Scientist: The target is a LUD domain-containing protein from Candidatus Marinimicrobia.

Target sequence: MASLTEQFIIEAEAVHSVVHAIRREALEETIRLLVENVAPEKIFRSTLGLRIDRSSLAKMEIGISTMLAGIADTGSLIVDLSSPDHLVSLLPTRHIAILHESNLYATLSEFLMSPAAPLRYTQITGPSKTADIEKILVYGAHGPVRLDIVLIQN

Starting minibinder: DRRRKRLAEAAEAVNELIRKNYRGRATTSTLEDEDGKDYITIHVDGEEVFRQEIDDRGRPRHAKLRLDR

Predicted starting complex, target first:
Amino acid sequence: MASLTEQFIIEAEAVHSVVHAIRREALEETIRLLVENVAPEKIFRSTLGLRIDRSSLAKMEIGISTMLAGIADTGSLIVDLSSPDHLVSLLPTRHIAILHESNLYATLSEFLMSPAAPLRYTQITGPSKTADIEKILVYGAHGPVRLDIVLIQN
Amino acid sequence: DRRRKRLAEAAEAVNELIRKNYRGRATTSTLEDEDGKDYITIHVDGEEVFRQEIDDRGRPRHAKLRLDR
Repeated sequence: MASLTEQFIIEAEAVHSVVHAIRREALEETIRLLVENVAPEKIFRSTLGLRIDRSSLAKMEIGISTMLAGIADTGSLIVDLSSPDHLVSLLPTRHIAILHESNLYATLSEFLMSPAAPLRYTQITGPSKTADIEKILVYGAHGPVRLDIVLIQN
Repeated sequence: DRRRKRLAEAAEAVNELIRKNYRGRATTSTLEDEDGKDYITIHVDGEEVFRQEIDDRGRPRHAKLRLDR
């Protein structure tokens, strides 16, 4: 029987997310390695109280944010739409998603019935793959083209 | 409460639709408010392929599906 974590990794990789399963102590080194070849001014990491306007965020190469939850049976991430950092998951070219193993749920229904459930959310399943430049110019926003999930195991 | 349970059931049905029809493809599914009504949407490769209205009691109403996706 696959564990909840094993199922999440299998499903997330099946939709072309890259999963880095680590212990908490390795988080900062893992992030450092993932971003080492990108200029610091092209990286935005969501922190308490720090704000960034939409146009500046859309120009970032890497957005780093912590996910509200992970859904194992689809390999999906949950972003709370009321969170000030929800666009960090969506607008930069790459997204590094920090996910705690303790916030994994087997199904979306189980998550939505839990105390952690938000009123409004986005479920992200894999990186955006659109290369349609015409749609990008007309609609202005697409998900990231690369999704790295840093899964923190306890 | 009953609305929360119905919403969770509606969202799970959408999740199952994703698994059945879009497995292996990147998708985004959103529960959001639009003009005072709740909607669950699915985007595949940045394009909306499904929209489900949810009423004030959490019941699914008026679905739209793009059949060519």

Colleague: Every structure and every effect on binding here comes from computation, not experiment.

Scientist: Is a binder with p.Asn15Arg/p.Arg23Gln predicted to hold the target more weakly than the starting design, or more strongly?

Colleague: Much more weakly, most likely. Originally, binder Asn15 on the first helix rests against target Leu108 and hydrogen-bonds to target Gln123, while binder Arg23, in a loop, forms a salt bridge with target Glu11. Glutamine lacks the charge for that bridge, and arginine may be too long for position 15. The candidate cannot be placed reliably, so its contacts are unknown. The starting design remains our baseline.

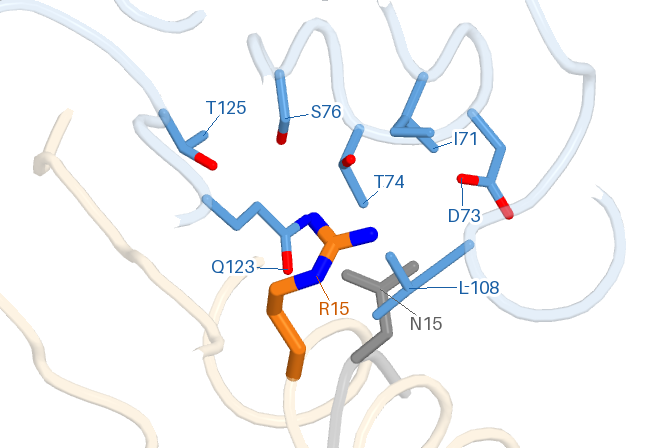
The p.Asn15Arg change, laid onto the earlier pose near target Asp73, Leu108 and Gln123, with the old side chain gray, the new one orange and target residues blue. Throughout, dashed lines are the polar contacts of just the one model drawn; the text counts only contacts that most of the models share.

Scientist: Is p.Glu32Tyr/p.Asp33Glu likely to make the binder stickier?

Colleague: Yes, likely much stickier, and this becomes the baseline. Both positions lie on the binder's first strand. Before and after, 32 only grazes target Leu81 and Arg120, and 33 grazes Arg120, which explains little. The gains appear elsewhere: binder Arg4 bonds to the backbone of target Ala117, binder Ala8 meets target Leu112, and binder Thr30 meets Leu81. The pair may help the binder settle more closely.

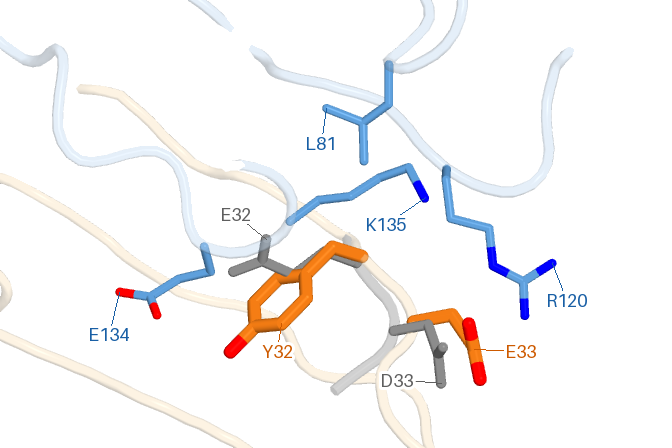
The p.Glu32Tyr/p.Asp33Glu changes beside target Leu81 and Arg120.

Scientist: Suppose we introduce p.Asn15Tyr/p.His43Tyr. What happens to binding?

Colleague: It probably weakens, so we keep the baseline. Binder Tyr15 leans on target Thr74, giving up asparagine's contact with Leu108 and its hydrogen bond to Gln123. Position 43, on the second strand, makes no lasting contact either way. A compact polar side chain may suit 15 better than a ring.

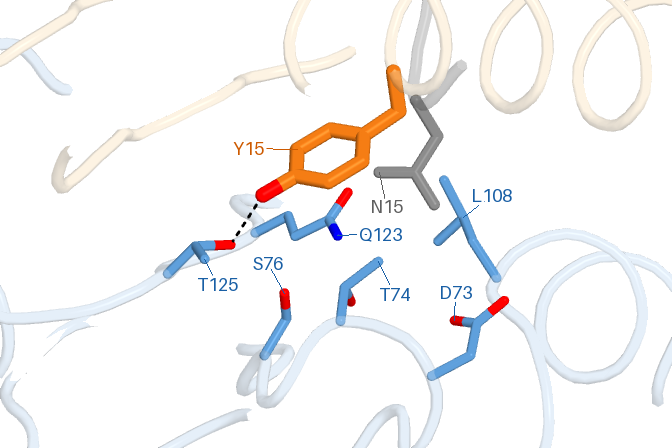
The p.Asn15Tyr change among target Thr74, Leu108 and Gln123.

Scientist: Is p.Ala26Val/p.Asp38Asn predicted to bind more weakly or more strongly?

Colleague: Far more weakly, by prediction. In the binder's loop, Val26 keeps alanine's contacts with target Gly126 and Pro127 and adds Ser128. On the second strand, neutral Asn38 loses aspartate's salt bridge to target Arg120. That lost charge pairing is a plausible cause, though valine's bulk could contribute.

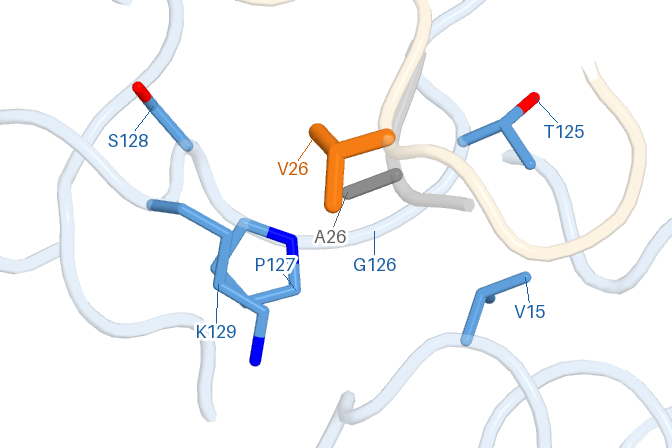
The p.Ala26Val change beside target Gly126, Pro127 and Ser128.

Scientist: Is p.Ala26Pro/p.Tyr32Asp expected to make it stickier?

Colleague: No, likely less sticky. Binder Pro26 adds target His16 to its neighbors, and Asp32 gains contact with target Leu81 and a salt bridge to Arg120. But binder Arg4 loses its bond to the target's Leu112 backbone, and binder Thr30 leaves Leu81. New local contacts may not repay a poorer fit elsewhere.

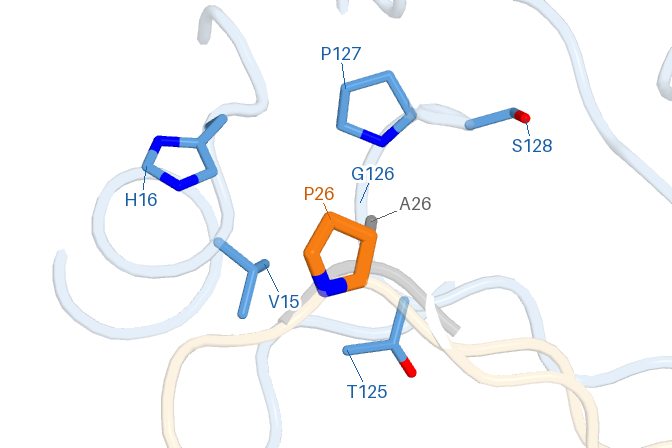
The p.Ala26Pro change near target His16, Gly126 and Pro127.

Scientist: What if we introduce p.Ala26Gln/p.Tyr32Glu?

Colleague: Binding would probably weaken sharply. Binder Gln26 hydrogen-bonds to the backbone of target Gly126 and reaches Ser128, while Glu32 stays peripheral. Binder Arg25 now lies near target Lys129, bringing positive charges together, and binder Thr30 again leaves target Leu81, although Thr28 gains target Ile124. This also undoes part of the earlier improvement, so glutamine need not be the cause.

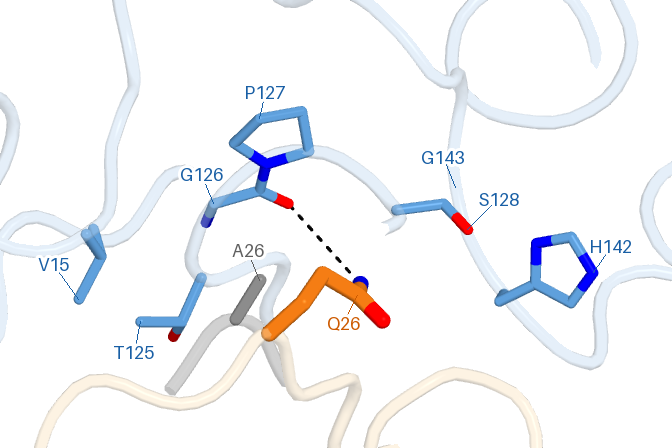
The p.Ala26Gln change beside target Gly126, Pro127 and Ser128.

Scientist: Is p.Arg4Tyr/p.Asn15Trp predicted to be a weaker binder or a stronger one?

Colleague: Much weaker, most likely. Binder Arg4, early in the first helix, donates hydrogen bonds to the backbone of target Leu112 and Ala117. Tyrosine touches those residues but bonds to Pro118's backbone instead. Binder Trp15 spreads over target Thr74, Gln123 and Thr125 without asparagine's hydrogen bond. Aromatic surface seems a poor trade for those polar contacts.

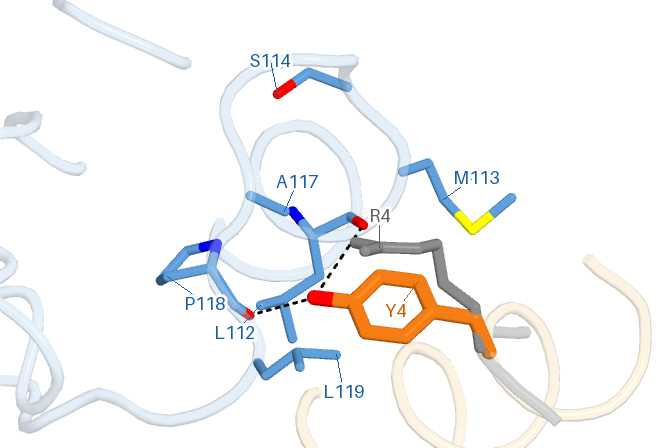
The p.Arg4Tyr change near target Leu112, Ala117 and Pro118.

Scientist: Is p.Thr28Ile/p.Ser29Ile likely to add stickiness?

Colleague: No, it is likely far less sticky. These sit where the binder's first strand pairs with a target strand. Binder Ile29 keeps the backbone hydrogen bonding to target Gln123 and adds side-chain contact. Ile28, like threonine, only brushes the surface, now including target Leu90 and Gly143. The contacts do not account for the drop.

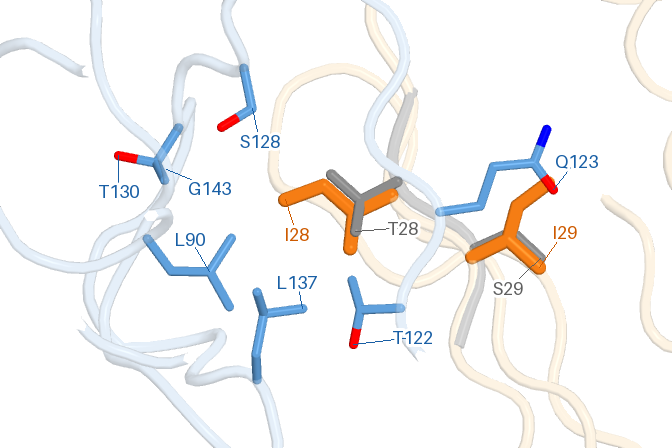
The p.Thr28Ile/p.Ser29Ile changes near target Leu90, Thr122 and Gln123.

Scientist: Suppose the first helix gets p.Lys5Met/p.Glu12Gln. What then?

Colleague: Probably little change, and the baseline stays. Binder Met5 lies against target Met113 as lysine does. Binder Gln12 keeps the bond to target Ser109's backbone while removing a negative charge near target Asp73, and binder Glu33 gains a salt bridge to target Arg120. The charges look better matched, yet bring no clear predicted benefit.

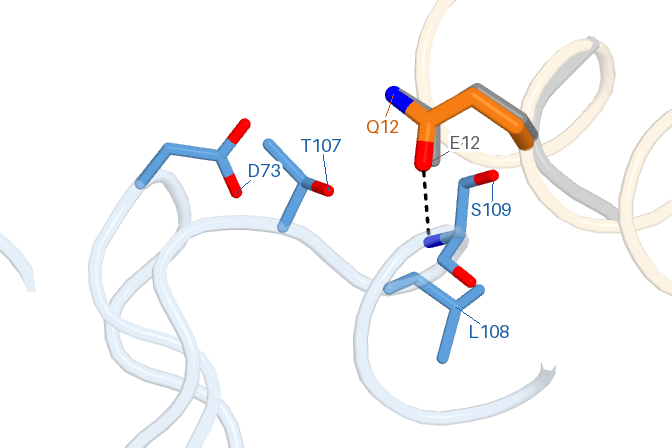
The p.Glu12Gln change near target Asp73 and Ser109.

Scientist: Is p.Glu12Asp/p.Gly24Ala expected to bind more weakly or more strongly?

Colleague: Much more weakly, most likely. The shorter binder Asp12 still bonds to target Ser109, but no longer to its backbone. Binder Ala24, like glycine, skims target Ala14, Val15 and His16. The binder contacts gained earlier at Arg4, Ala8 and Thr30 disappear. Perhaps the helix sits differently, or the loop needs glycine's flexibility.

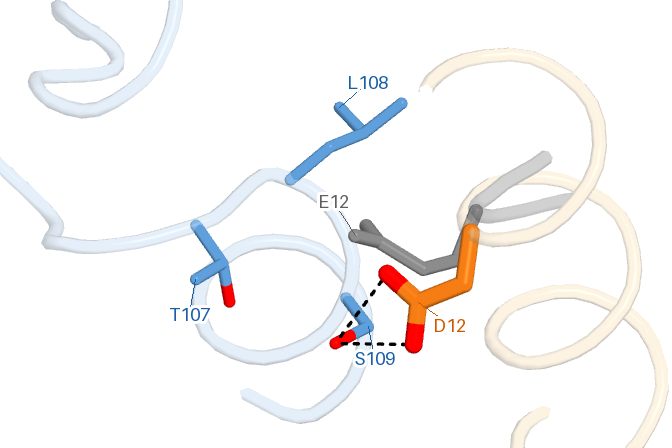
The p.Glu12Asp change beside target Thr107, Leu108 and Ser109.

Scientist: Is p.Tyr32Ile/p.Asp38Glu likely to make it stickier?

Colleague: No, likely about unchanged, so it is not adopted. Binder Glu38 preserves the salt bridge and also lies along target Arg120, while Ile32 only grazes that residue. The binder's helix trades some contacts for others. I infer that 38 tolerates either acid and that 32 accepts a nonpolar side chain other than tyrosine.

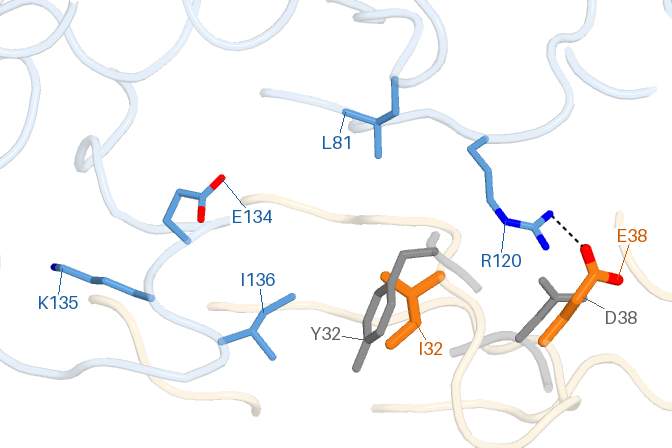
The p.Tyr32Ile/p.Asp38Glu changes near target Leu81 and Arg120.

Scientist: What would p.Arg4Leu/p.Tyr32Glu do?

Colleague: Binding would probably fall steeply. Binder Leu4 cannot make arginine's side-chain hydrogen bonds and only skims target Leu112 and Met113. Glu32 hardly reaches target Arg120, and binder Thr30 loses target Leu81. Both positions feature in earlier declines, so either could be responsible.

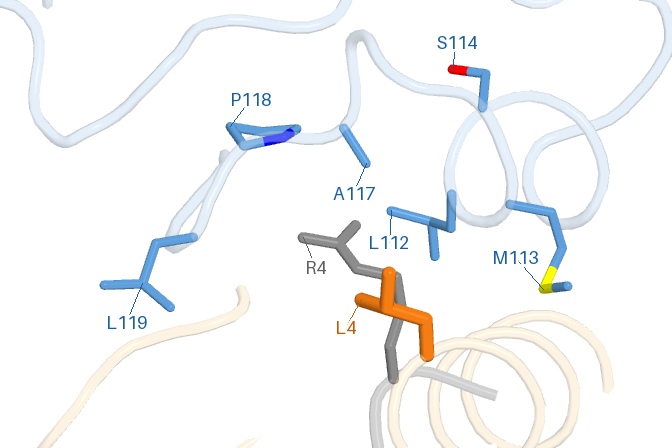
The p.Arg4Leu change near target Leu112, Met113 and Ala117.

Scientist: Is predicted binding weaker or stronger with p.Thr27Glu/p.Tyr32Ala?

Colleague: Far weaker, most likely. The binder sits differently on the target, and the backbone pairing of binder 27 with target Thr125 is lost, as is that of binder Ser29 with target Gln123. Ala32 loses touch with the target. Threonine favors strands more than glutamate does, so the change at 27 may unsettle the pairing, though losing tyrosine could matter too.

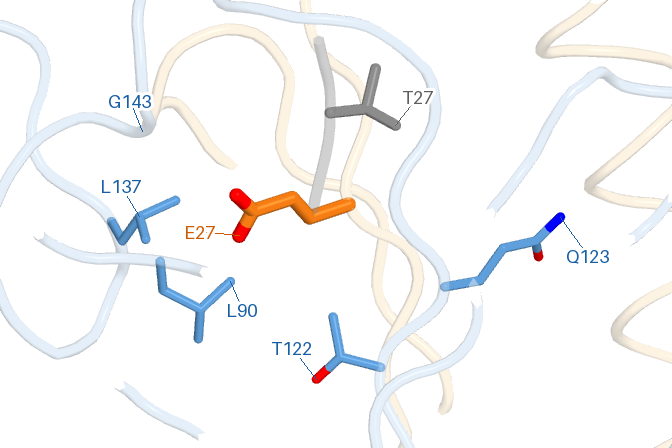
The p.Thr27Glu change near target Leu90, Thr122 and Gln123, with the old binder laid onto the new pose.

Scientist: Is p.Ala26Leu/p.Thr28Tyr likely to be stickier?

Colleague: No, likely much less sticky. Binder Leu26 extends to target Ser128 and Gly143, and Tyr28 presses against target Leu90, Thr122 and Ile124, where threonine makes only light contact. More contact is not necessarily a better fit. Every replacement of Ala26 so far accompanies a predicted loss, suggesting that it should stay small, though none comes alone.

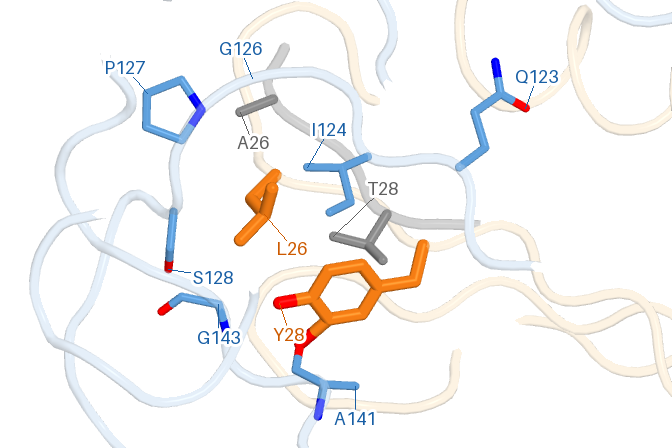
The p.Ala26Leu/p.Thr28Tyr changes near target Ile124, Gly126, Pro127 and Ser128.

Scientist: Suppose we introduce p.Thr27Ser/p.Thr28Ile. What happens?

Colleague: Binding would likely improve, and this becomes the baseline. Binder Ser27 keeps the backbone pairing with target Thr125, while Ile28 settles against target Ala141 and His142. On the helix, binder Ala11, Val14 and Asn15 gain target Ser109, Leu108 and Asp73 respectively, although Arg4 loses its backbone bonds. Ile28 also appears in the poor candidate with Ile29, so its value seems to depend on its neighbors.

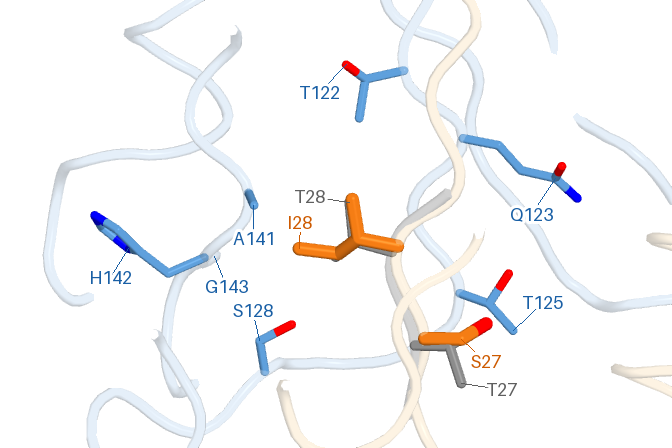
The p.Thr27Ser/p.Thr28Ile changes near target Thr125, Ala141 and His142.

Scientist: Is p.Thr30Ile/p.Asp56Arg predicted to bind more weakly than that baseline, or more strongly?

Colleague: Much more weakly, most likely. Binder Thr30 lightly touches target Leu81, Tyr121, Thr122 and Tyr139, whereas Ile30 holds no lasting contact and the binder is repositioned. Binder position 56, in a loop, stays out of contact. Threonine may help seat the strand, but the charge reversal could also act indirectly.

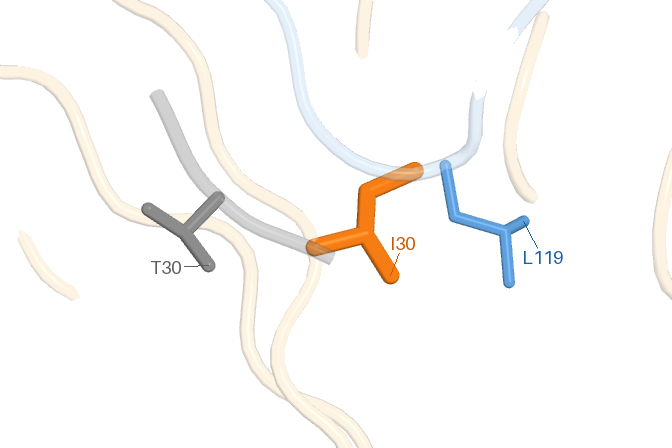
The p.Thr30Ile change with target Leu119, the old binder laid onto the new pose.

Scientist: Is p.Glu12Gln/p.Glu34Phe expected to make it stickier?

Colleague: No, likely far less sticky. Binder Glu12 has no stable contact in this baseline, and glutamine restores the bond to target Ser109's backbone, while binder Ala11 loses Ser109. Position 34 stays clear of the target. Gln12 seems tolerated in the earlier candidate, which casts suspicion on Phe34, but the baseline differs and the contacts offer no clear explanation.

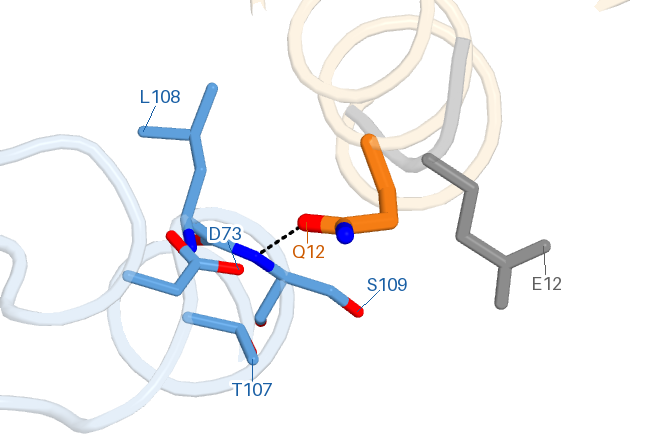
The p.Glu12Gln change beside target Asp73, Leu108 and Ser109.

Scientist: What if we introduce p.Ile18Val/p.Glu33His?

Colleague: Binding would probably weaken greatly. Binder Ile18 reaches target Thr74, and the shorter valine does not. Binder His33 still lies against target Arg120 and hydrogen-bonds to it, but lacks a complementary charge. The helix also loses its recent gains at Ala11, Val14 and Asn15, so isoleucine's length may help hold it in place.

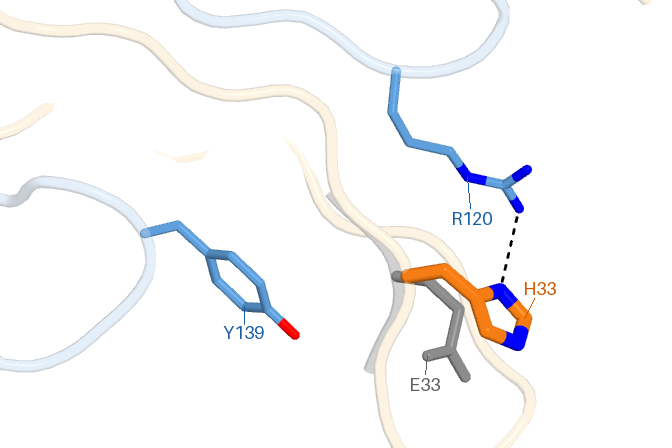
The p.Glu33His change near target Arg120 and Tyr139.

Scientist: Is p.Ser29Ile/p.His43Phe expected to bind more weakly or more strongly?

Colleague: Far more weakly, most likely. Binder Ile29 meets target Gln123 much as serine does, and Phe43 just brushes target Ala141. Those same helix contacts vanish, although binder Arg19 gains a salt bridge to target Asp73. Both candidates with Ile29 fare badly, hinting that a branched side chain there disturbs the fit.

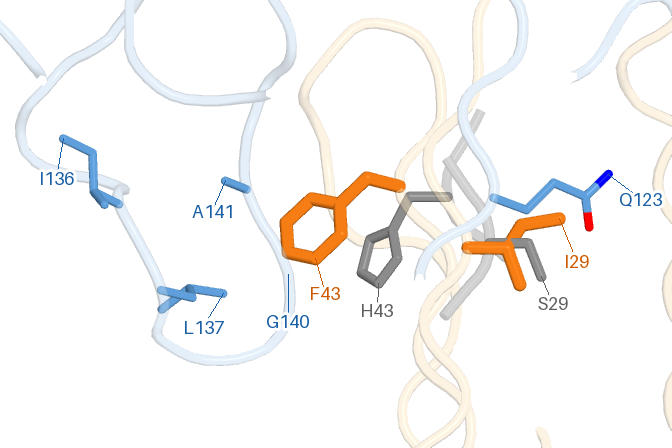
The p.Ser29Ile/p.His43Phe changes near target Gln123 and Ala141.

Scientist: Which design comes out best overall?

Colleague: The one carrying p.Thr27Ser/p.Thr28Ile/p.Glu32Tyr/p.Asp33Glu. It is predicted to bind far better than the start, with a confidently modelled interface in which binder Tyr32 now rests on target Tyr139.

Final sequence: DRRRKRLAEAAEAVNELIRKNYRGRASISTLYEEDGKDYITIHVDGEEVFRQEIDDRGRPRHAKLRLDR

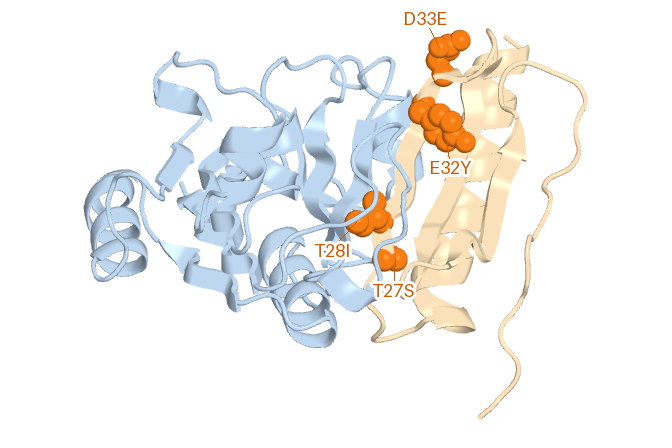
The final complex, with the target pale blue, the binder pale orange and side chains that differ from the start as orange spheres.

Scientist: So what does this target want from a binder?

Colleague: The predictions favor a strand whose backbone at binder positions 27, 29 and 31 pairs with target Thr125, Gln123 and Tyr121. Along it they favor small residues at 26, 27 and 29, isoleucine at 28 alongside Ser27, threonine at 30, and a sizeable, largely nonpolar residue at 32. Acids at binder 33 and 38 suit target Arg120, and binder Arg23 complements target Glu11.

On the helix, they favor Arg4 near target Met113, nonpolar Ala11 and Val14 against target Leu108, compact polar Asn15 by target Asp73, and Ile18 and Arg19 reaching target Thr74.

They disfavor bulk at binder 15, 26 and 29, an acid or alanine at 32, and anything that breaks the strand pairing or salt bridges. Because the changes come in pairs, each preference remains an inference.